The starting design was a 64-residue minibinder that laid two helices against a bacterial LAGLIDADG homing endonuclease domain-containing protein. All the structures and binding outcomes described here came from computation, not from measurement.

Target sequence: MLLRGYKFTVGMCLADSEKIRIVAKLTDDIGDVLPYLNATFRGCVYNHNEQVLTLKKDGRQITFRPKEIAITKLENENKARKILDWLKNLINKTYDNRENIKPKLDSWLILTPLSLSGSLPGEGL

Starting binder: EDEELYEFRKKLIRSVIKDSADEIIKSNGGNREEIKEFIQDMADFYPEFPDEFKEILEEILKNH

A model of the two together, with the target as the first chain:
């Protein structure tokens, strides 16, 4: 199990005072899983130089860093915990199955060169 | 899109949905409405798998 736990703090969304933003500090470094995690989402933006994976959906943004996950536009802390818990499950399962992905990830990168770049926004977010 | 990647993502997401829903069910806040809301929230991040979310939601609600 790569990621064992997290602890988050709550802030206010600047664009919507009725929503919250959270920053979860991770108990473990997830940097090595980020390329594989990028392959599990469609429309992610991955910056491999900074080790930042960004997912945007319907105004909500999730940002993954080696020791941090940030989520915006959350309704409340209970929703934050549920989303973080399923992201933790996703991260761990992606990590556990990375050997099944690694050969395909290398092939996918060769066949779709734009999928590597977090600096070239072109795939539908 | 690579069909092997698509099938791998589908299998992975099914597994994650089931494990996450089981955690919600086991918590003292787990009920049918919470499970539906959770599945709908996950589906927003994976619009390419609408049938998987429907199937898993039905399976979970049938057993609970």
């Amino acid at each position: 199990m790569l990621l064992r736990g997290y602890k988050f703090t709550v802030g206010m969304c600047l664009a919507d005072s009725e929503k919250i933003r959270i920053v979860a500090k991770l108990t473990d470094d997830i940097g090595d899983v980020l390329p594989y995690l990028n392959a599990t989402f469609r429309g992610c933006v991955y910056n491999h130089n900074e080790q930042v994976l960004t997912l945007k959906k319907d105004g909500r943004q999730i940002t993954f860093r080696p020791k941090e996950i940030a989520i915006t536009k959350l309704e409340n802390e209970n929703k934050a915990r549920k989303i973080l818990d399923w992201l933790k499950n996703l991260i761990n399962k992606t990590y556990d199955n990375r050997e099944n992905i690694k050969p395909k990830l290398d092939s996918w990168l060769i066949l779709t060169p734009l999928s590597l770049s977090g600096s070239l926004p072109g795939e539908g977010l | 899109e690579d069909e092997e990647l698509y099938e791998f993502r589908k299998k992975l997401i099914r597994s994650v949905i089931k494990d996450s829903a089981d955690e919600i069910i086991k918590s003292n806040g787990g009920n049918r409405e919470e499970i539906k809301e959770f599945i709908q929230d996950m589906a927003d991040f994976y619009p390419e798998f609408p049938d998987e979310f429907k199937e898993i939601l039905e399976e979970i609600l049938k057993n609970h």

On the binder's first helix, Phe8, Leu12 and Val16 lay along a helical stretch of the target from Asn89 to Ile101, while Arg9 hydrogen-bonded to the backbone of target Thr40. The binder's Phe38, Met42 and Phe45, on the second helix, gathered around target Trp86 together with Tyr46 from the following loop. Acidic binder residues formed salt bridges with the target's Arg42, Lys79, Lys82, Lys93 and Lys104. Each round mutated the best design so far, called the reference, and was compared with it. All mutations are in the binder.

Round 1 tried p.Arg9Tyr/p.Asp44Ser, and the design ranked far lower. Arg9 had rested against target Thr40 and bonded to its backbone, whereas Asp44 only grazed target Lys57. The mutant could not be placed on the target with confidence, so there were no new contacts to interpret. Losing arginine's long, flexible hydrogen-bond donor was a plausible cause, but the two mutations were not separated.

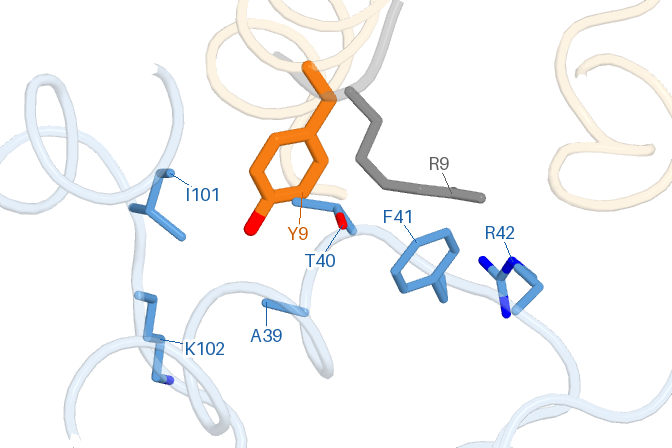
The p.Arg9Tyr site, with the old side chain in gray, the new one in orange and target residues, including Thr40 and Arg42, in blue. In every panel, a dashed line is a polar contact in that particular model; the text counts only contacts that most of the models share.

Round 2, p.Phe8Arg/p.Phe38Leu, gave what was expected to be a much weaker binder. The Phe8 ring had covered the target's Asn97, Asn100 and Ile101, but arginine kept only Asn100. Leu38 gave up the contact with target Trp86 and just brushed Lys82, and the binder's Glu4 lost its salt bridge to target Lys104. Two aromatic faces had gone at once, so neither could be assigned the blame.

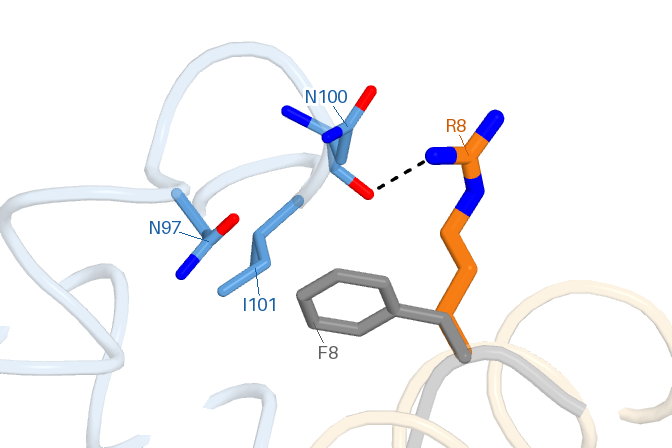
The p.Phe8Arg mutation beside target Asn97, Asn100 and Ile101.

With p.Asp2Glu in round 3, the modelled interaction got weaker. Asp2, in the binder's N-terminal loop, had hydrogen-bonded to target Trp108, and glutamate found no lasting partner. Since the charge was unchanged, the extra methylene may simply have put the carboxylate in the wrong place.

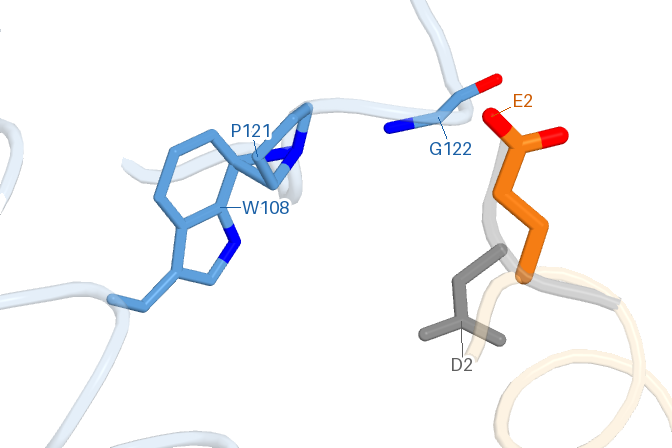
The p.Asp2Glu mutation with target Trp108, Pro121 and Gly122.

In round 4, p.Ile24Leu/p.Phe45Tyr was predicted to be beneficial. Ile24 had made no consistent contact, and leucine lightly touched target Lys82. Tyr45 kept the old ring's packing against the target's Leu55, Lys57, Ile62 and Trp86 and added a hydrogen bond to Arg60. Tyrosine suits a greasy patch with a polar rim, although the share owed to each mutation was unknown. This design became the reference.

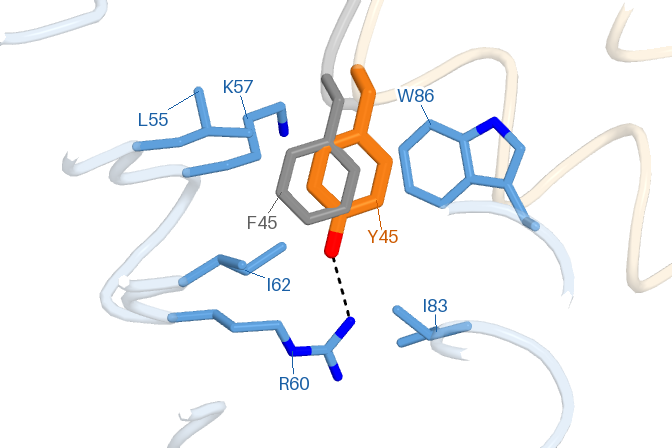
The p.Phe45Tyr mutation among target Leu55, Lys57, Arg60, Ile62 and Trp86.

Round 5 introduced p.Phe38Leu/p.Glu48Lys, which was expected to reduce affinity. This time Leu38 still reached target Trp86. The loop residue at binder position 48 stayed against target Arg42, but lysine now put one positive charge beside another, and the bond from binder Tyr45 to target Arg60 disappeared. New salt bridges from binder Glu37 to target Lys79 and Lys82 evidently did not compensate. Repulsion was a reasonable suspect, though it was not tested alone.

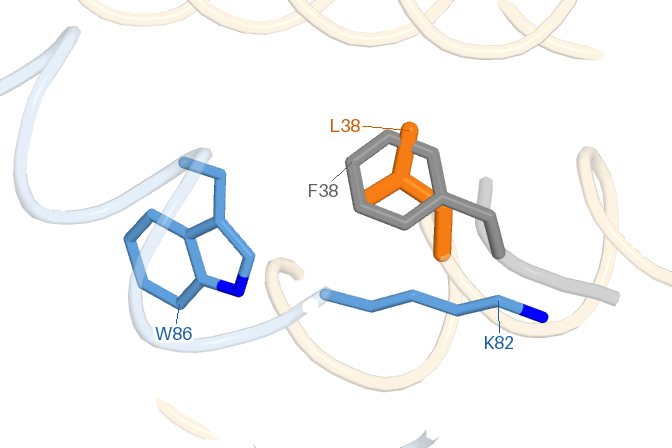
The p.Phe38Leu mutation next to target Lys82 and Trp86.

The p.Phe8Leu/p.Asp19Phe pair of round 6 was predicted to be strongly deleterious. Like arginine before it, Leu8 held on to target Asn100 but not Asn97 or Ile101. Phe19 lay against target Asn89 and Lys93, at the cost of the salt bridge that Asp19 had made with that lysine, and binder Ser15 lost its hydrogen bond to Lys93 too. The smaller side chain at position 8 and the missing charge at position 19 could both have mattered.

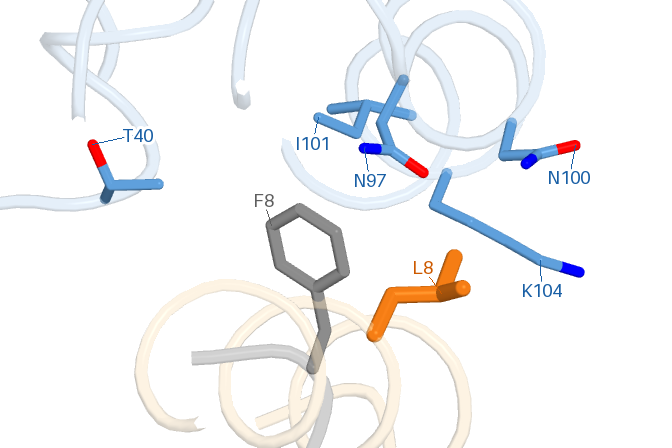
The p.Phe8Leu mutation facing target Asn97, Asn100 and Ile101.

Round 7 combined p.Phe8His/p.Ser20Val and ranked far below the reference. No reliable bound arrangement emerged. Histidine offers a smaller, more polar ring than Phe8, and valine cannot make the hydrogen bond that Ser20 had made to target Asn89. Every replacement of Phe8 had now fared badly, which suggested a need for a large nonpolar ring, but each had come with a second mutation.

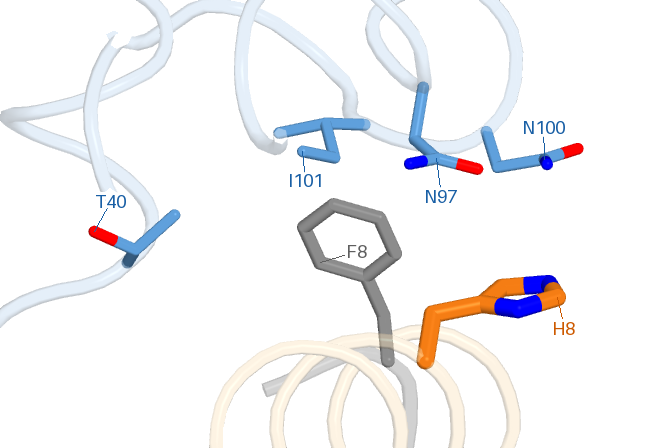
The p.Phe8His mutation near target Thr40, Asn97, Asn100 and Ile101.

Round 8 tested p.Val16Ala alone, and the modelled interaction became much weaker. Val16 had nestled among the target's Asn89, Leu90 and Lys93, whereas alanine reached only Leu90. Elsewhere, binder Leu12 shifted from target Thr40 to Thr94, and binder Tyr45 lost its bond to target Arg60. Removing valine's two methyl groups probably left a central part of the interface underfilled.

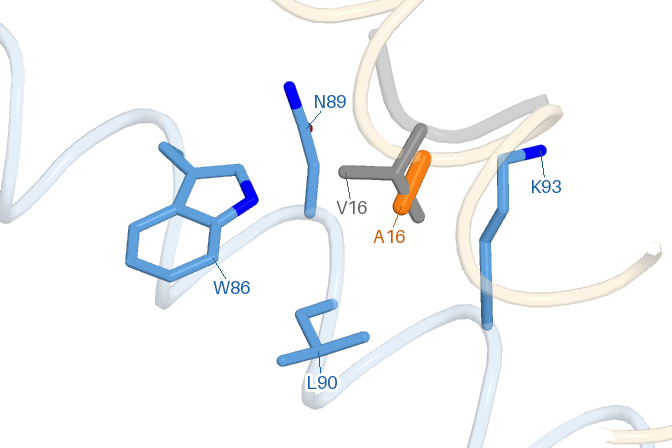
The p.Val16Ala mutation with target Trp86, Asn89, Leu90 and Lys93.

For round 9 the mutations were p.Val16Ala/p.Tyr45Phe, and the result was expected to be a far weaker binder. Ala16 touched target Leu90 and Lys93 but not Asn89. Phe45 stayed on the target's Leu55, Ile62 and Trp86 while losing Lys57 and the hydrogen bond to Arg60. Because alanine had carried a large predicted penalty by itself, this said little about the value of the tyrosine hydroxyl.

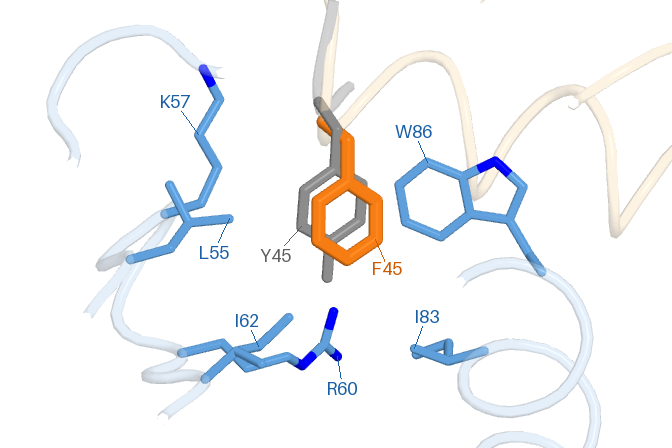
The p.Tyr45Phe mutation amid target Leu55, Lys57, Arg60, Ile62 and Trp86.

Round 10, p.Arg9Tyr/p.Glu34Gln, was expected to reduce affinity sharply. In the reference, Arg9 bonded to the backbone of target Thr40 despite lying near the positive Arg42, and Glu34 only skimmed target Lys82. The mutant's position on the target was too uncertain to read. Tyr9 had now produced this result with two different partners, making it the likelier cause without isolating it.

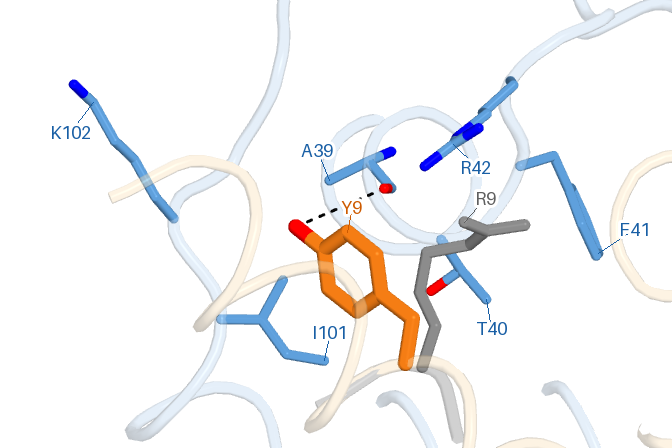
The p.Arg9Tyr mutation beside target Ala39, Thr40, Phe41 and Arg42.

Round 11 made the single mutation p.Glu34Arg, which ranked much lower. Glutamate's direct contact with target Lys82 had been marginal, but arginine brought a like charge close to that lysine. A new salt bridge between binder Glu48 and target Arg42 did not rescue the design. Electrostatics acts beyond touching distance, which may explain why a lightly engaged position was so sensitive to charge reversal.

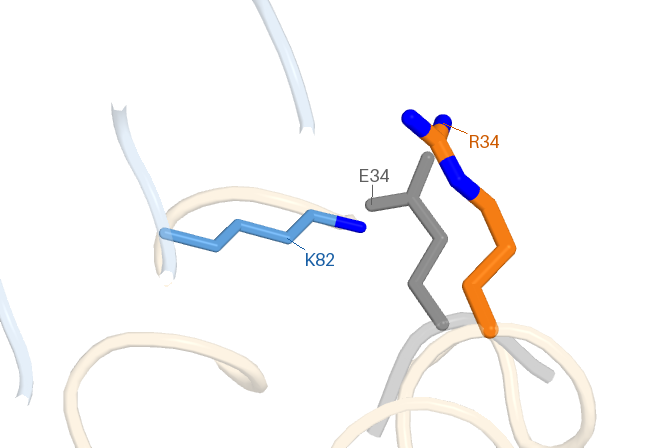
The p.Glu34Arg mutation and target Lys82.

In round 12, p.Glu34Asp was predicted to be neutral. Aspartate grazed target Lys82 much as glutamate had, and binder Leu24 settled more closely against the same lysine. Taken with the arginine result, this implied that charge mattered more than reach at binder position 34. The reference kept its glutamate.

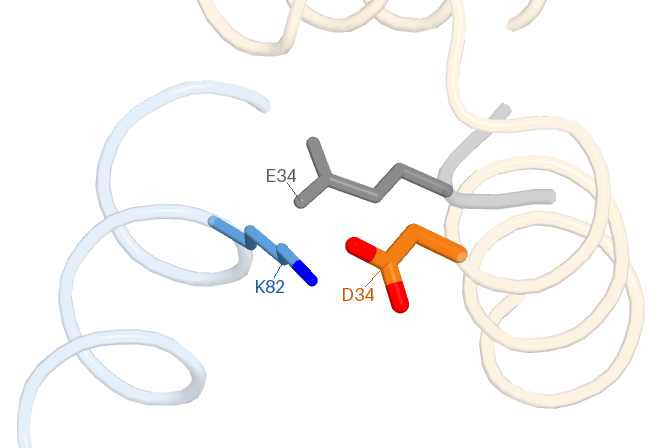
The p.Glu34Asp mutation alongside target Lys82.

Round 13 brought p.Val16Met, predicted to be deleterious. Methionine kept valine's contacts with the target's Asn89, Leu90 and Lys93 and extended to Trp86. However, the binder's Ser20 and Glu23 lost their hydrogen bonds to target Asn89, with Asp19 bonding there instead, and binder Arg9 let go of the target's Thr40 backbone. The longer side chain may have nudged the helix out of position. With alanine apparently too small and methionine too long, valine looked like a close fit.

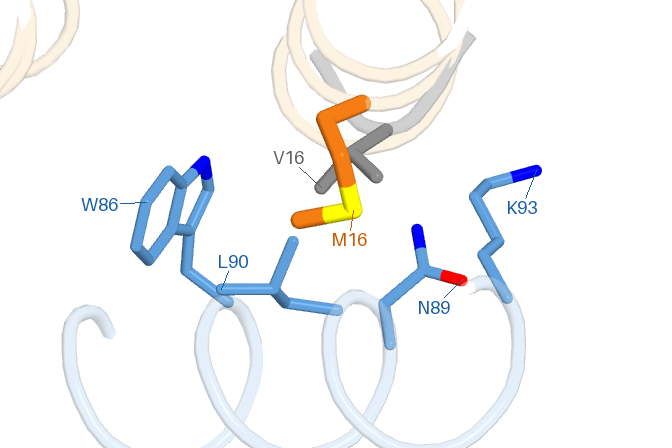
The p.Val16Met mutation against target Trp86, Asn89, Leu90 and Lys93.

After p.Leu12Asn in round 14, the design was expected to be a weaker binder. Leucine had packed against the target's Thr40, Leu90 and Lys93. Asparagine traded those contacts for hydrogen bonds to target Thr94 and Asn97, and the backbone bond from binder Arg9 to target Thr40 was lost. An amide gives up bonds to water when it is buried, so its new bonds may not have repaid the loss of nonpolar packing.

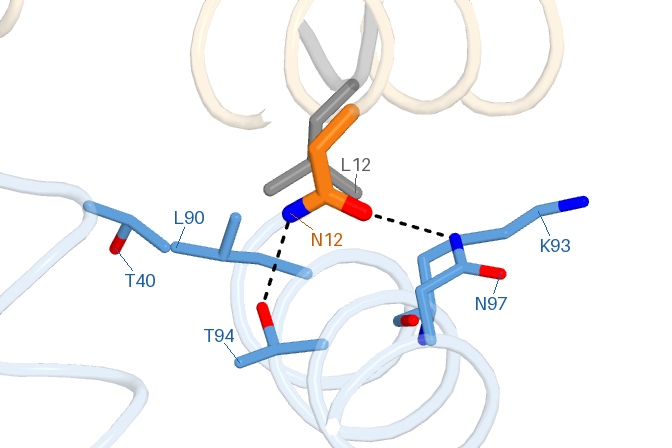
The p.Leu12Asn mutation with target Thr40, Leu90, Lys93, Thr94 and Asn97.

Round 15 tried p.Tyr46Phe, which was expected to enhance affinity. In the reference, this loop tyrosine contacted only target Phe41, whereas phenylalanine engaged both Phe41 and Trp86. Binder Ser20 also came to rest on target Trp86, and binder Glu34 drew closer to target Lys82. Tyr46 had shown no hydrogen bond to the target, so dropping its hydroxyl probably let the ring sit more comfortably among aromatic neighbors. The mutation was carried into the new reference.

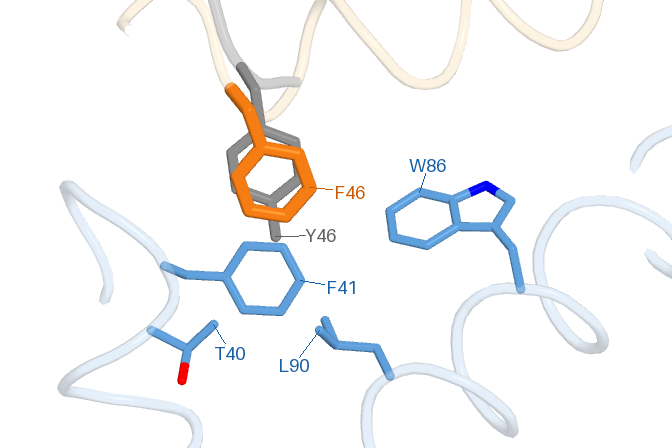
The p.Tyr46Phe mutation near target Thr40, Phe41, Trp86 and Leu90.

With p.Met42Ile/p.Asp44Met in round 16, the modelled interaction got stronger. Ile42 packed against target Trp86, as methionine had. Asp44 had only brushed target Lys57, and Met44 made similarly faint contact with Lys57, Asp58 and Arg60. These small differences did not explain the gain or show which mutation supplied it. Both were kept in the next reference.

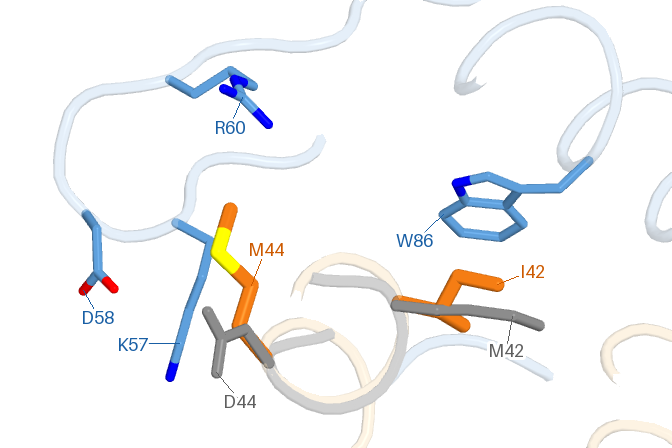
The p.Met42Ile/p.Asp44Met pair with target Lys57, Asp58, Arg60 and Trp86.

Round 17, p.Leu12Thr/p.Ser15Glu, ranked lower. Thr12 retained leucine's contact with target Lys93, added Thr94 and hydrogen-bonded to Asn97. Glu15 stayed against target Lys93 but bonded to Asn97, where serine had bonded to the lysine. Binder Phe8 lost target Asn100, and binder Arg9 moved its backbone bond from target Thr40 to Ala39. As in round 14, a polar residue at position 12 and new hydrogen bonds brought no predicted benefit, though Glu15 may have contributed here.

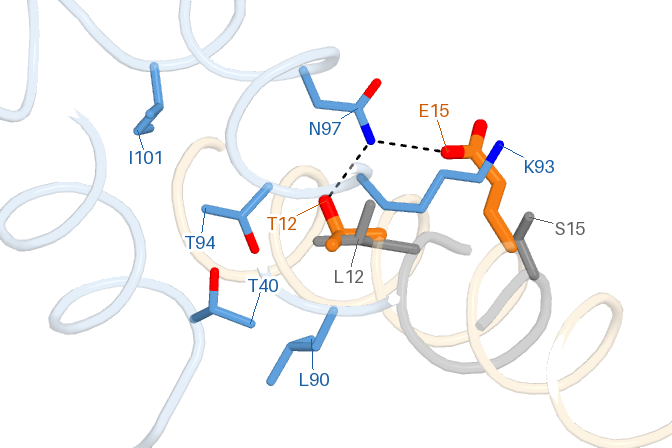
The p.Leu12Thr/p.Ser15Glu pair facing target Lys93, Thr94 and Asn97.

Round 18 applied p.Val16Ala to the updated reference, and it was again predicted to be strongly deleterious. This time alanine touched the same target residues as valine, Asn89, Leu90 and Lys93, so the list of partners did not account for the drop. Touching the same neighbors presumably did not mean filling the space between them. Binder Glu23 also ended up near the like-charged target Asp85, while binder Asp2 gained a salt bridge to target Lys104.

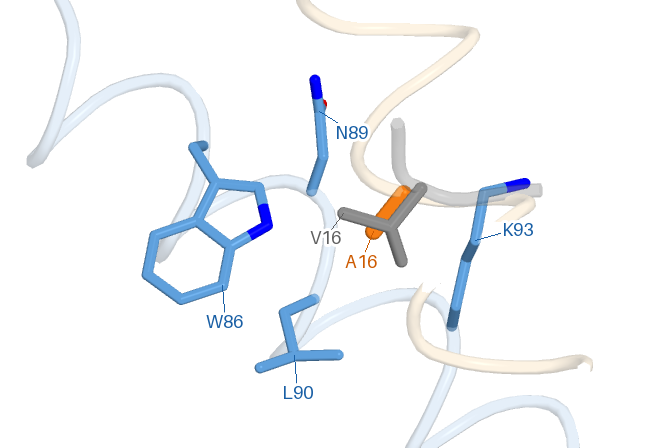
The p.Val16Ala mutation among target Trp86, Asn89, Leu90 and Lys93.

In round 19, p.Phe38Leu on its own ranked about level with the reference. Leucine kept the ring's contact with target Trp86 but not with Lys82. Binder Leu12 picked up target Leu90, and binder Tyr45 lost its bond to target Arg60, which suggested that this bond was not essential. The result pointed toward the accompanying mutations as the main problem in rounds 2 and 5, although those had different backgrounds. Phe38 was retained.

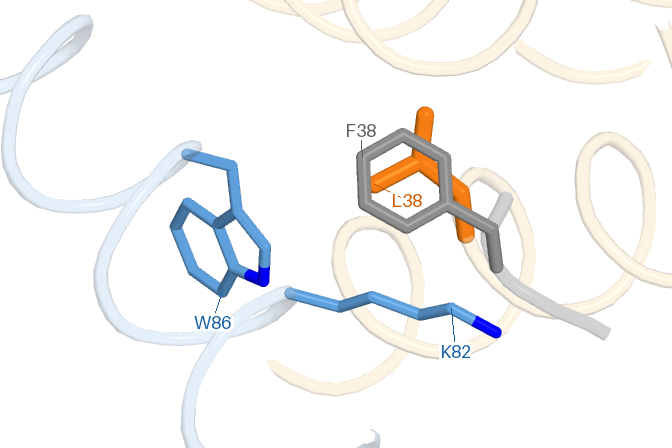
The p.Phe38Leu mutation beside target Lys82 and Trp86.

The best design overall was the one from round 16, carrying p.Ile24Leu/p.Met42Ile/p.Asp44Met/p.Phe45Tyr/p.Tyr46Phe. It ranked far higher than the starting design, and its interface was predicted with confidence.

Final binder: EDEELYEFRKKLIRSVIKDSADELIKSNGGNREEIKEFIQDIAMYFPEFPDEFKEILEEILKNH

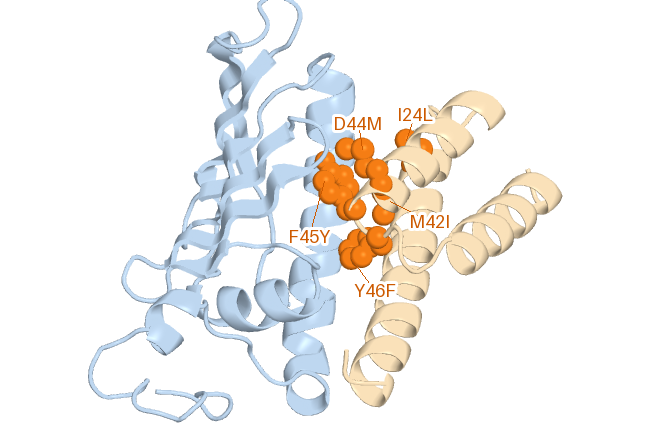
The whole final complex, with the target in pale blue, the binder in pale orange and the side chains that differ from the start as orange spheres.

On the binder's first helix, the predictions favored a compact, branched valine at position 16 against target Asn89, Leu90 and Lys93, and a nonpolar leucine at position 12. They also supported keeping Phe8 over target Asn97, Asn100 and Ile101, and Arg9 at the target's Thr40 backbone, although that evidence came from paired mutations. In the best model, the binder's Ser15 and Asp19 held target Lys93, while its Ser20 and Glu23 bonded to target Asn89.

Around target Trp86, the predictions favored hydrophobic cover from the binder: phenylalanine or leucine at 38, isoleucine at 42 (tested only with Met44), an aromatic ring at 45 and phenylalanine rather than tyrosine at 46. Binder Tyr45 could also reach target Arg60, though its benefit was never separated from Leu24. The basic rim of the target suited acidic binder residues, with glutamate or aspartate at 34 near Lys82 and Asp41 near Arg60 and Lys79. The things to avoid, on these predictions, were shrinking or lengthening Val16, lengthening Asp2, trading nonpolar packing at position 12 for hydrogen bonds, and placing a positive charge opposite target Lys82 or, less certainly, at binder position 48 beside target Arg42.